# Reading a nanobody interface on a RelE/ParE family toxin

Let's begin with a tyrosine that offers a binder its backbone. It sits on a strand of our target, a type II toxin-antitoxin system RelE/ParE family toxin, where a passing loop can hydrogen-bond to it.

Here is the target: MTPHEVYEVLYTESAARDRDRLDPTRRASFEKAIDILAHDPYTALSRPIGAGDQDREIRLTSQIVAEYMVSRGRLLLVVLRVFDDADILLPEG

And here is our starting nanobody: QLQLVESGGGLVQAGGSMRLSCAASGSISGYLAGWHRQAPGKQRELVAAILDGTTYYDDSVKGRFTISRDNTKNTVYLQMNSLKVEDTAVYYCARYVYRGDVLPEYWGQGTQVTVSS

Backbone model:
Amino acid sequence: MTPHEVYEVLYTESAARDRDRLDPTRRASFEKAIDILAHDPYTALSRPIGAGDQDREIRLTSQIVAEYMVSRGRLLLVVLRVFDDADILLPEG
Amino acid sequence: QLQLVESGGGLVQAGGSMRLSCAASGSISGYLAGWHRQAPGKQRELVAAILDGTTYYDDSVKGRFTISRDNTKNTVYLQMNSLKVEDTAVYYCARYVYRGDVLPEYWGQGTQVTVSS
């Protein structure tokens, strides 16, 4: 049996507000997806968004994207931003 | 009781550079720290964050801004290069305290950065 590390998920206050604005169905889907991510923060479904590979972006559902930072040494996954594509901005007209 | 004091703001010509400092009254080692900015009439936006050796930057500042910290001085820095008029804003240092799964945000008073063309 291979040891399995689970990262502790933390939210900035602004990220928590973004999560809490999701309707209940989307929030439940987000929370399930974040729990899965906590077991594999470097999953191939996510991508690095900076010079290294510790600040990452992932599409958690068809409509929800999160940006997060990973601290491998401390087993932390810190969610910085949550985007709901249902609120996609139209081009300025 | 945590105190955060931003400094280093002022007036600068477009294309210029400026370094902001955020001195904390307590240890910053092991805490998430960040810089936000708020331009007139706009919402406060995350500019950069640092956790351990990991950094994050908003797309609008990548390649121009660098966040760093000095744990012996309990100070977080934001080096801003190639400044643009749209970088004009009040810049706030933020420190995050670990309490449960949501990190309370503590803010300084802010420092004004004005970039003239």

Every structure and outcome I describe is computed, with no experiment behind it.

That tyrosine is the target's Tyr11, and the nanobody's CDR3 loop runs alongside it. CDR2 covers a second patch, around the target's Met69, Ser71 and Leu80. Each mutant is made from the best design so far. Edited residues always belong to the binder, and the residues they touch belong to the target.

## Y56H and P104A

In CDR2, Tyr56 rests against Ile49, Glu67, Met69 and Leu80, and hydrogen-bonds to Glu67 and Arg81. In CDR3, Pro104 only grazes Glu13. Replace both, and predicted binding is far stronger, so we keep the pair.

His56 still meets Glu67, Met69 and Leu80, and now hydrogen-bonds to Asp55, while Ala104 stays peripheral. A smaller polar ring may suit this acidic neighborhood, though this mutant cannot separate the edits.

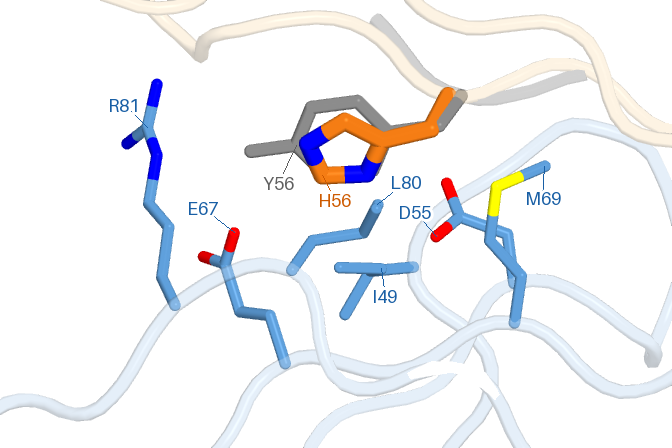
Y56H, with the old side chain gray, the new one orange, and target residues including Asp55, Glu67, Met69 and Leu80 blue. Here and below, any dashes link polar atoms that lie close in one sampled model; a bond that most other predictions lack is treated as absent in the text.

## Y96W

Tyr96, in CDR3, leans on Thr12. With tryptophan there, the mutant ranks far lower.

Trp96 still touches Thr12, but elsewhere the binder loses contacts, including the salt bridge from its Asp58 to the target's Arg81. Perhaps the larger ring nudges the whole nanobody.

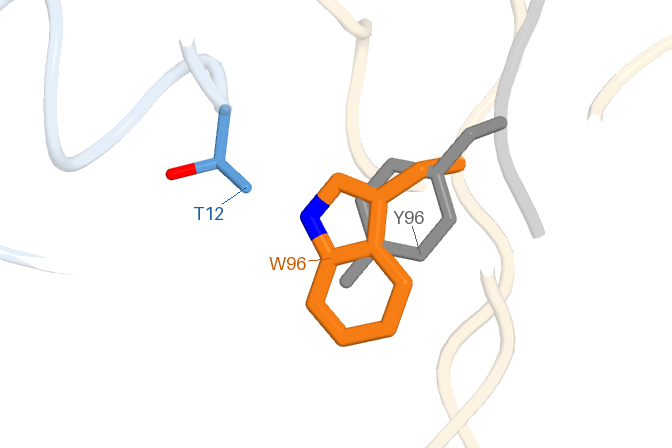
Y96W beside the target's Thr12.

## L51Y

Now take Leu51 in CDR2, which lies against Met69 and Ser71. Tyrosine is predicted to impair binding severely.

It reaches the same partners, but the binder's neighboring Asp52 loses its hydrogen bond to Ser71 and its packing against Arg74. The ring probably crowds this corner.

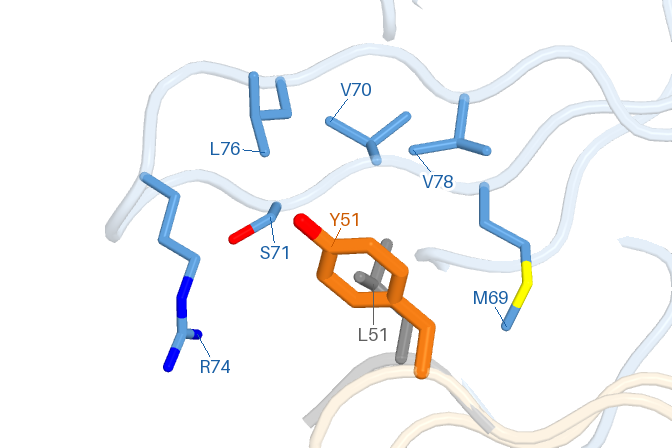
L51Y among the target's Met69, Ser71, Arg74 and Val78.

## H56Y and L103H

Here we change His56, Asp55's partner, along with Leu103 in CDR3, which touches Leu10 and pairs backbones with Tyr11 and Glu13. This mutant comes out behind in the prediction.

The nanobody shifts. Tyr56 hydrogen-bonds to Glu67 instead of Asp55, and His103 bonds to Glu8 but gives up the backbone pairing. Either edit could be responsible.

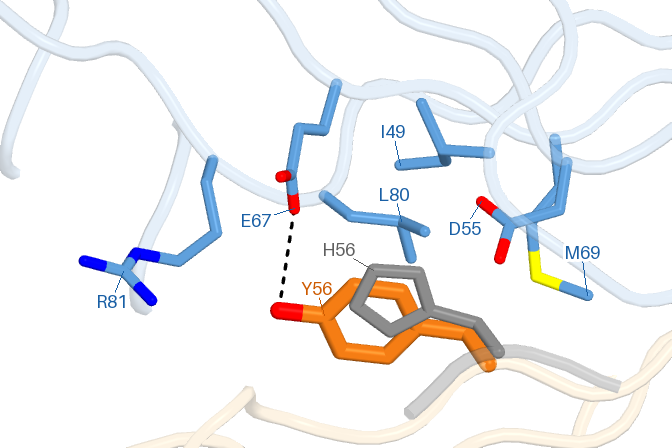
H56Y near the target's Asp55, Glu67, Met69 and Leu80.

## A104P

What if Ala104, which hardly reaches Glu13, returns to proline? Predicted binding is about the same, and we stay with alanine.

Proline is just as peripheral. This mutant differs from the start only at position 56, so we can now credit the earlier gain to Y56H.

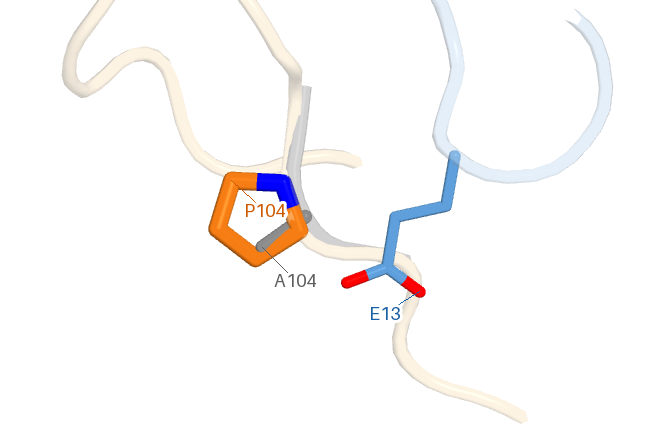
A104P beside the target's Glu13.

## Y96W and Y98R

These CDR3 tyrosines lie over the same target strand, Tyr96 on Thr12 and Tyr98 on Leu10. The double mutant ranks higher and becomes the best design so far.

Trp96 keeps Thr12, while Arg98 keeps Leu10 and adds a salt bridge to Glu8. The binder's Thr54 also gains a hydrogen bond to the backbone of the target's Val70. Remember that Y96W alone ranks far lower, so Y98R makes the difference, probably by combining a nonpolar stem with a complementary charge.

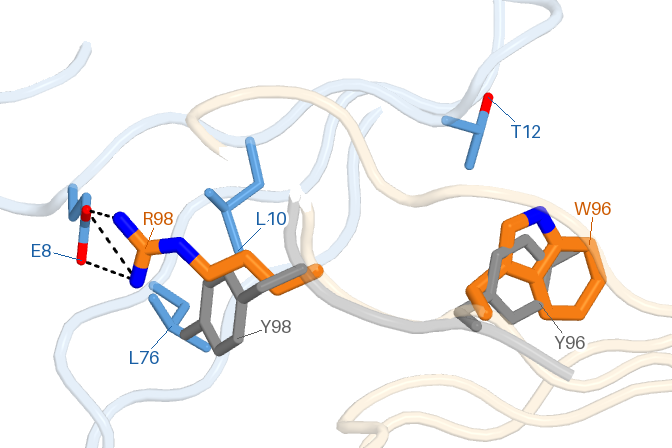
Y98R and Y96W with the target's Glu8, Leu10 and Thr12.

## Y31N and R98F

Tyr31, in CDR1, touches Arg74 and Leu76, and Arg98 holds Glu8 and Leu10. With asparagine and phenylalanine in their places, predicted binding is far weaker.

No reliable bound arrangement emerges, so we have no new contacts to read. Losing the charge opposite Glu8 is a plausible cause, but Asn31 may contribute.

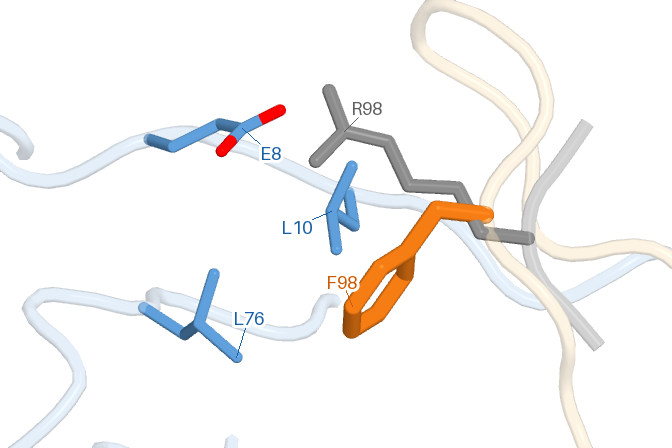
R98F with the target's Glu8, Leu10 and Leu76.

## D101Y

Asp101, in CDR3, pairs backbones with Tyr11 and forms a salt bridge with Arg19. Tyrosine leaves the ranking essentially unchanged, and aspartate stays.

Tyr101 preserves the backbone bond and trades the salt bridge for contact with Glu8. Either that bridge is dispensable or the new contact compensates.

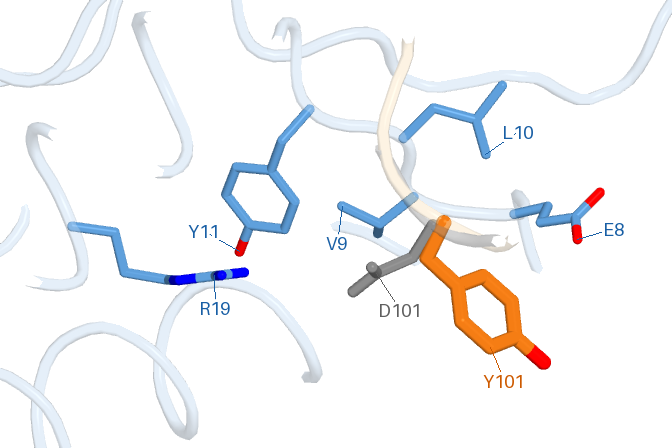
D101Y near the target's Glu8, Tyr11 and Arg19.

## R98L and V102Y

We return to Arg98, on Glu8 and Leu10, together with Val102, which nestles against Glu13 and Ala16 in a target helix. The pair comes out far behind in the prediction.

Leu98 retains only Leu10, Tyr102 merely brushes Tyr11, and the binder's Asp101 loses its bonds to Tyr11 and Arg19. The missing charge and a ring too large for valine's place could both matter.

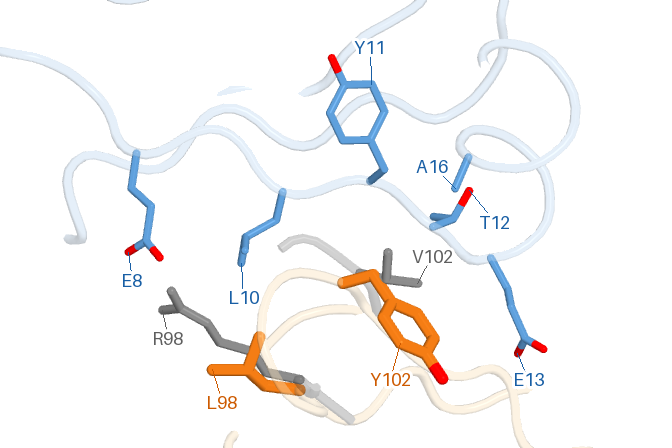
V102Y and R98L with the target's Glu8, Leu10, Tyr11, Glu13 and Ala16.

## H56Y and D101S

His56 hydrogen-bonds to Asp55, while Asp101 engages Tyr11 and Arg19. Changing both is predicted to impair binding.

Tyr56 covers the same residues without that hydrogen bond, and Ser101 keeps Tyr11 but loses Arg19. Given the earlier mutants, I suspect position 56, although serine is not tested alone.

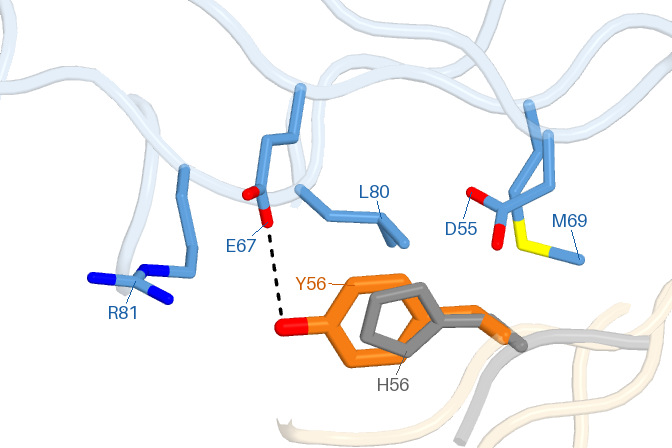
H56Y among the target's Asp55, Met69 and Leu80.

## D101F and V102S

Now consider adjacent residues, Asp101 on Tyr11 and Arg19, and Val102 on Glu13 and Ala16. This mutant ranks lower.

Phe101 only skims Glu8 and Leu10, Ser102 finds no lasting partner, and the loop's backbone pairing with Tyr11 disappears. Since tyrosine is tolerated at 101, losing valine is the likelier cause.

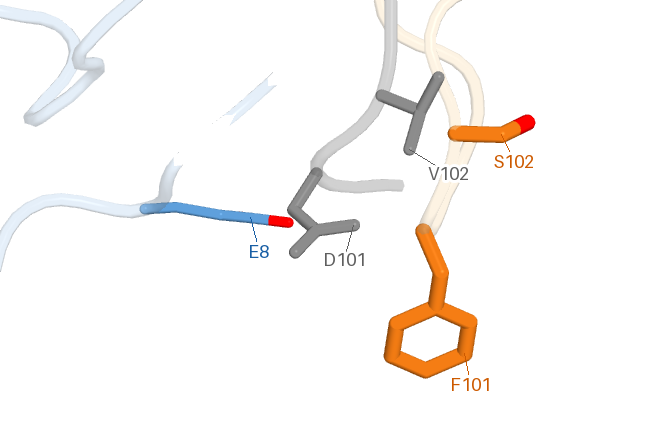
D101F and V102S near the target's Glu8, with the old binder superimposed on the new pose.

## T54Y and L103R

Thr54, in CDR2, touches Gln54, Asp55 and Met69 and bonds to Val70's backbone. Leu103 sits among Leu10, Tyr11 and Val78. After these edits, predicted binding is much weaker.

The prediction cannot place the nanobody with confidence. Bulk at 54 or a charge in the nonpolar seat of 103 might explain it, but that is inference from chemistry alone.

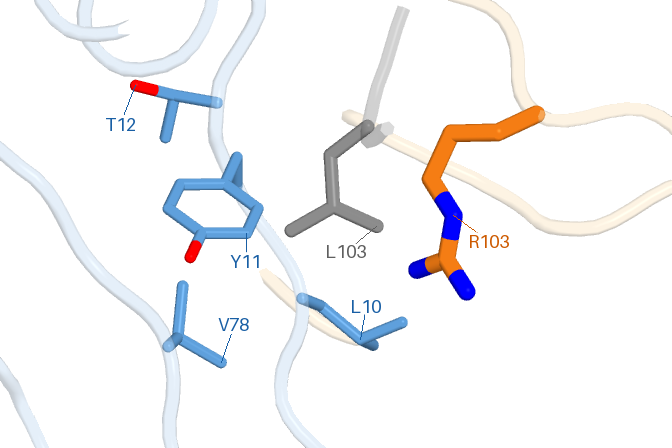
L103R overlaid on the earlier design's pose, with the target's Leu10, Tyr11, Thr12 and Val78.

## W96M and D101N

Trp96 covers Thr12, and Asp101 again starts with Tyr11 and Arg19. In the prediction, the mutant comes out behind.

Met96 still reaches Thr12, and Asn101 keeps the backbone bond without the salt bridge. The binder's Thr54 and Leu103 also let go of Val70 and Val78, respectively. That suggests a looser fit, which we cannot assign to either edit.

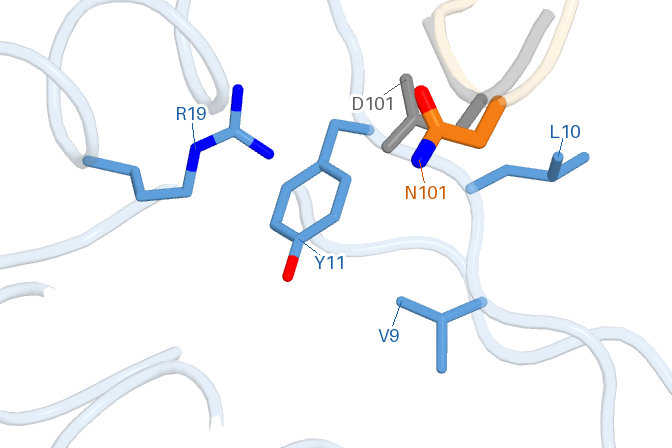
D101N beside the target's Tyr11 and Arg19.

## Y31V

Back in CDR1, Tyr31 lies against Arg74 and Leu76. Valine is predicted to improve binding, and we carry it forward.

Yet Val31 has no consistent contact with the target, so the contacts do not explain this gain.

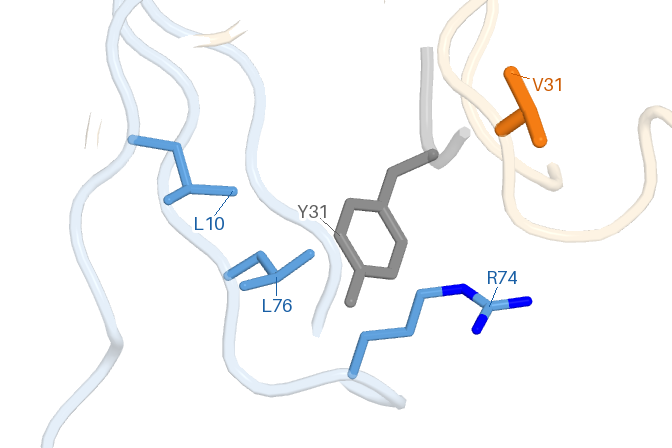
Y31V with the target's Leu10, Arg74 and Leu76.

## V102L and L103Y

Suppose we enlarge both Val102, on Glu13 and Ala16, and Leu103, on Leu10, Tyr11 and Val78. The result ranks far lower.

Leu102 leaves the helix for Tyr11, and the binder's Asp101 loses Arg19. Tyr103 touches Leu10, Thr12 and Val78 with its backbone pairing intact. Apparently that pairing is not enough, and side-chain size matters too.

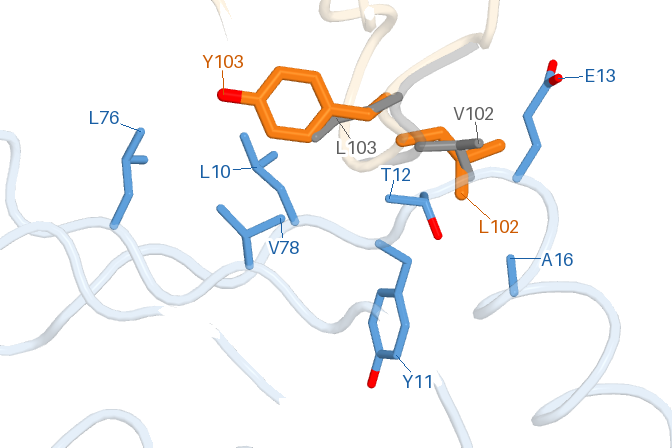
L103Y and V102L among the target's Leu10, Tyr11, Glu13, Ala16 and Val78.

## A104H and E105H

Ala104 scarcely meets Glu13. Glu105 hydrogen-bonds to Ser14 and, through its backbone, to Glu13, whose like charge lies close by. With histidines at both positions, the mutant ranks about level, so we keep neither edit.

Both histidines bond to Glu13 and the repulsion is gone, but so are the bonds to Ser14. The gains and losses may simply cancel.

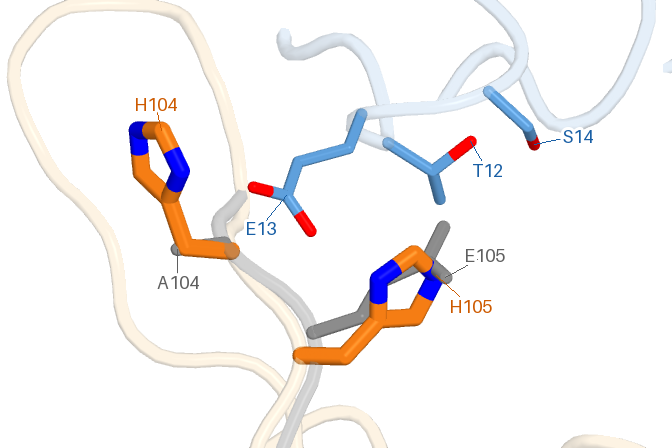
E105H and A104H near the target's Thr12, Glu13 and Ser14.

## What this target wants from a binder

The best design overall carries Y31V, Y56H, Y96W, Y98R and P104A. It ranks far higher than the start, and its interface is predicted with confidence.

Here is its sequence: QLQLVESGGGLVQAGGSMRLSCAASGSISGVLAGWHRQAPGKQRELVAAILDGTTHYDDSVKGRFTISRDNTKNTVYLQMNSLKVEDTAVYYCARWVRRGDVLAEYWGQGTQVTVSS

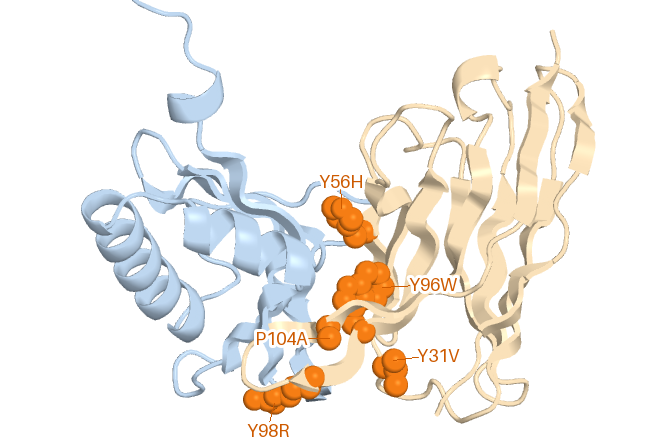
The final complex, with the target pale blue, the binder pale orange, and side chains that differ from the start as orange spheres.

So what should you take home? The predictions favor a CDR3 that pairs backbones with the target's Tyr11 and Glu13. Along it, they favor a long positive side chain at 98 facing Glu8, a compact valine at 102 against the helix, and leucine at 103 over Leu10 and Val78. Tryptophan at 96 comes out ahead only alongside Arg98, while binder positions 101, 104 and 105 show some latitude.

In CDR2, the clearest preference is histidine over tyrosine at 56, beside the target's Asp55. The binder's Leu51, Asp52 and Thr54 complete that patch with modestly sized side chains, and in CDR1 valine ranks above tyrosine at 31.

The predictions disfavor tyrosine at binder position 51. With less certainty, because those edits come in pairs, they also disfavor removing the charge at 98, adding bulk at 54, and putting larger or polar side chains at 102 and 103.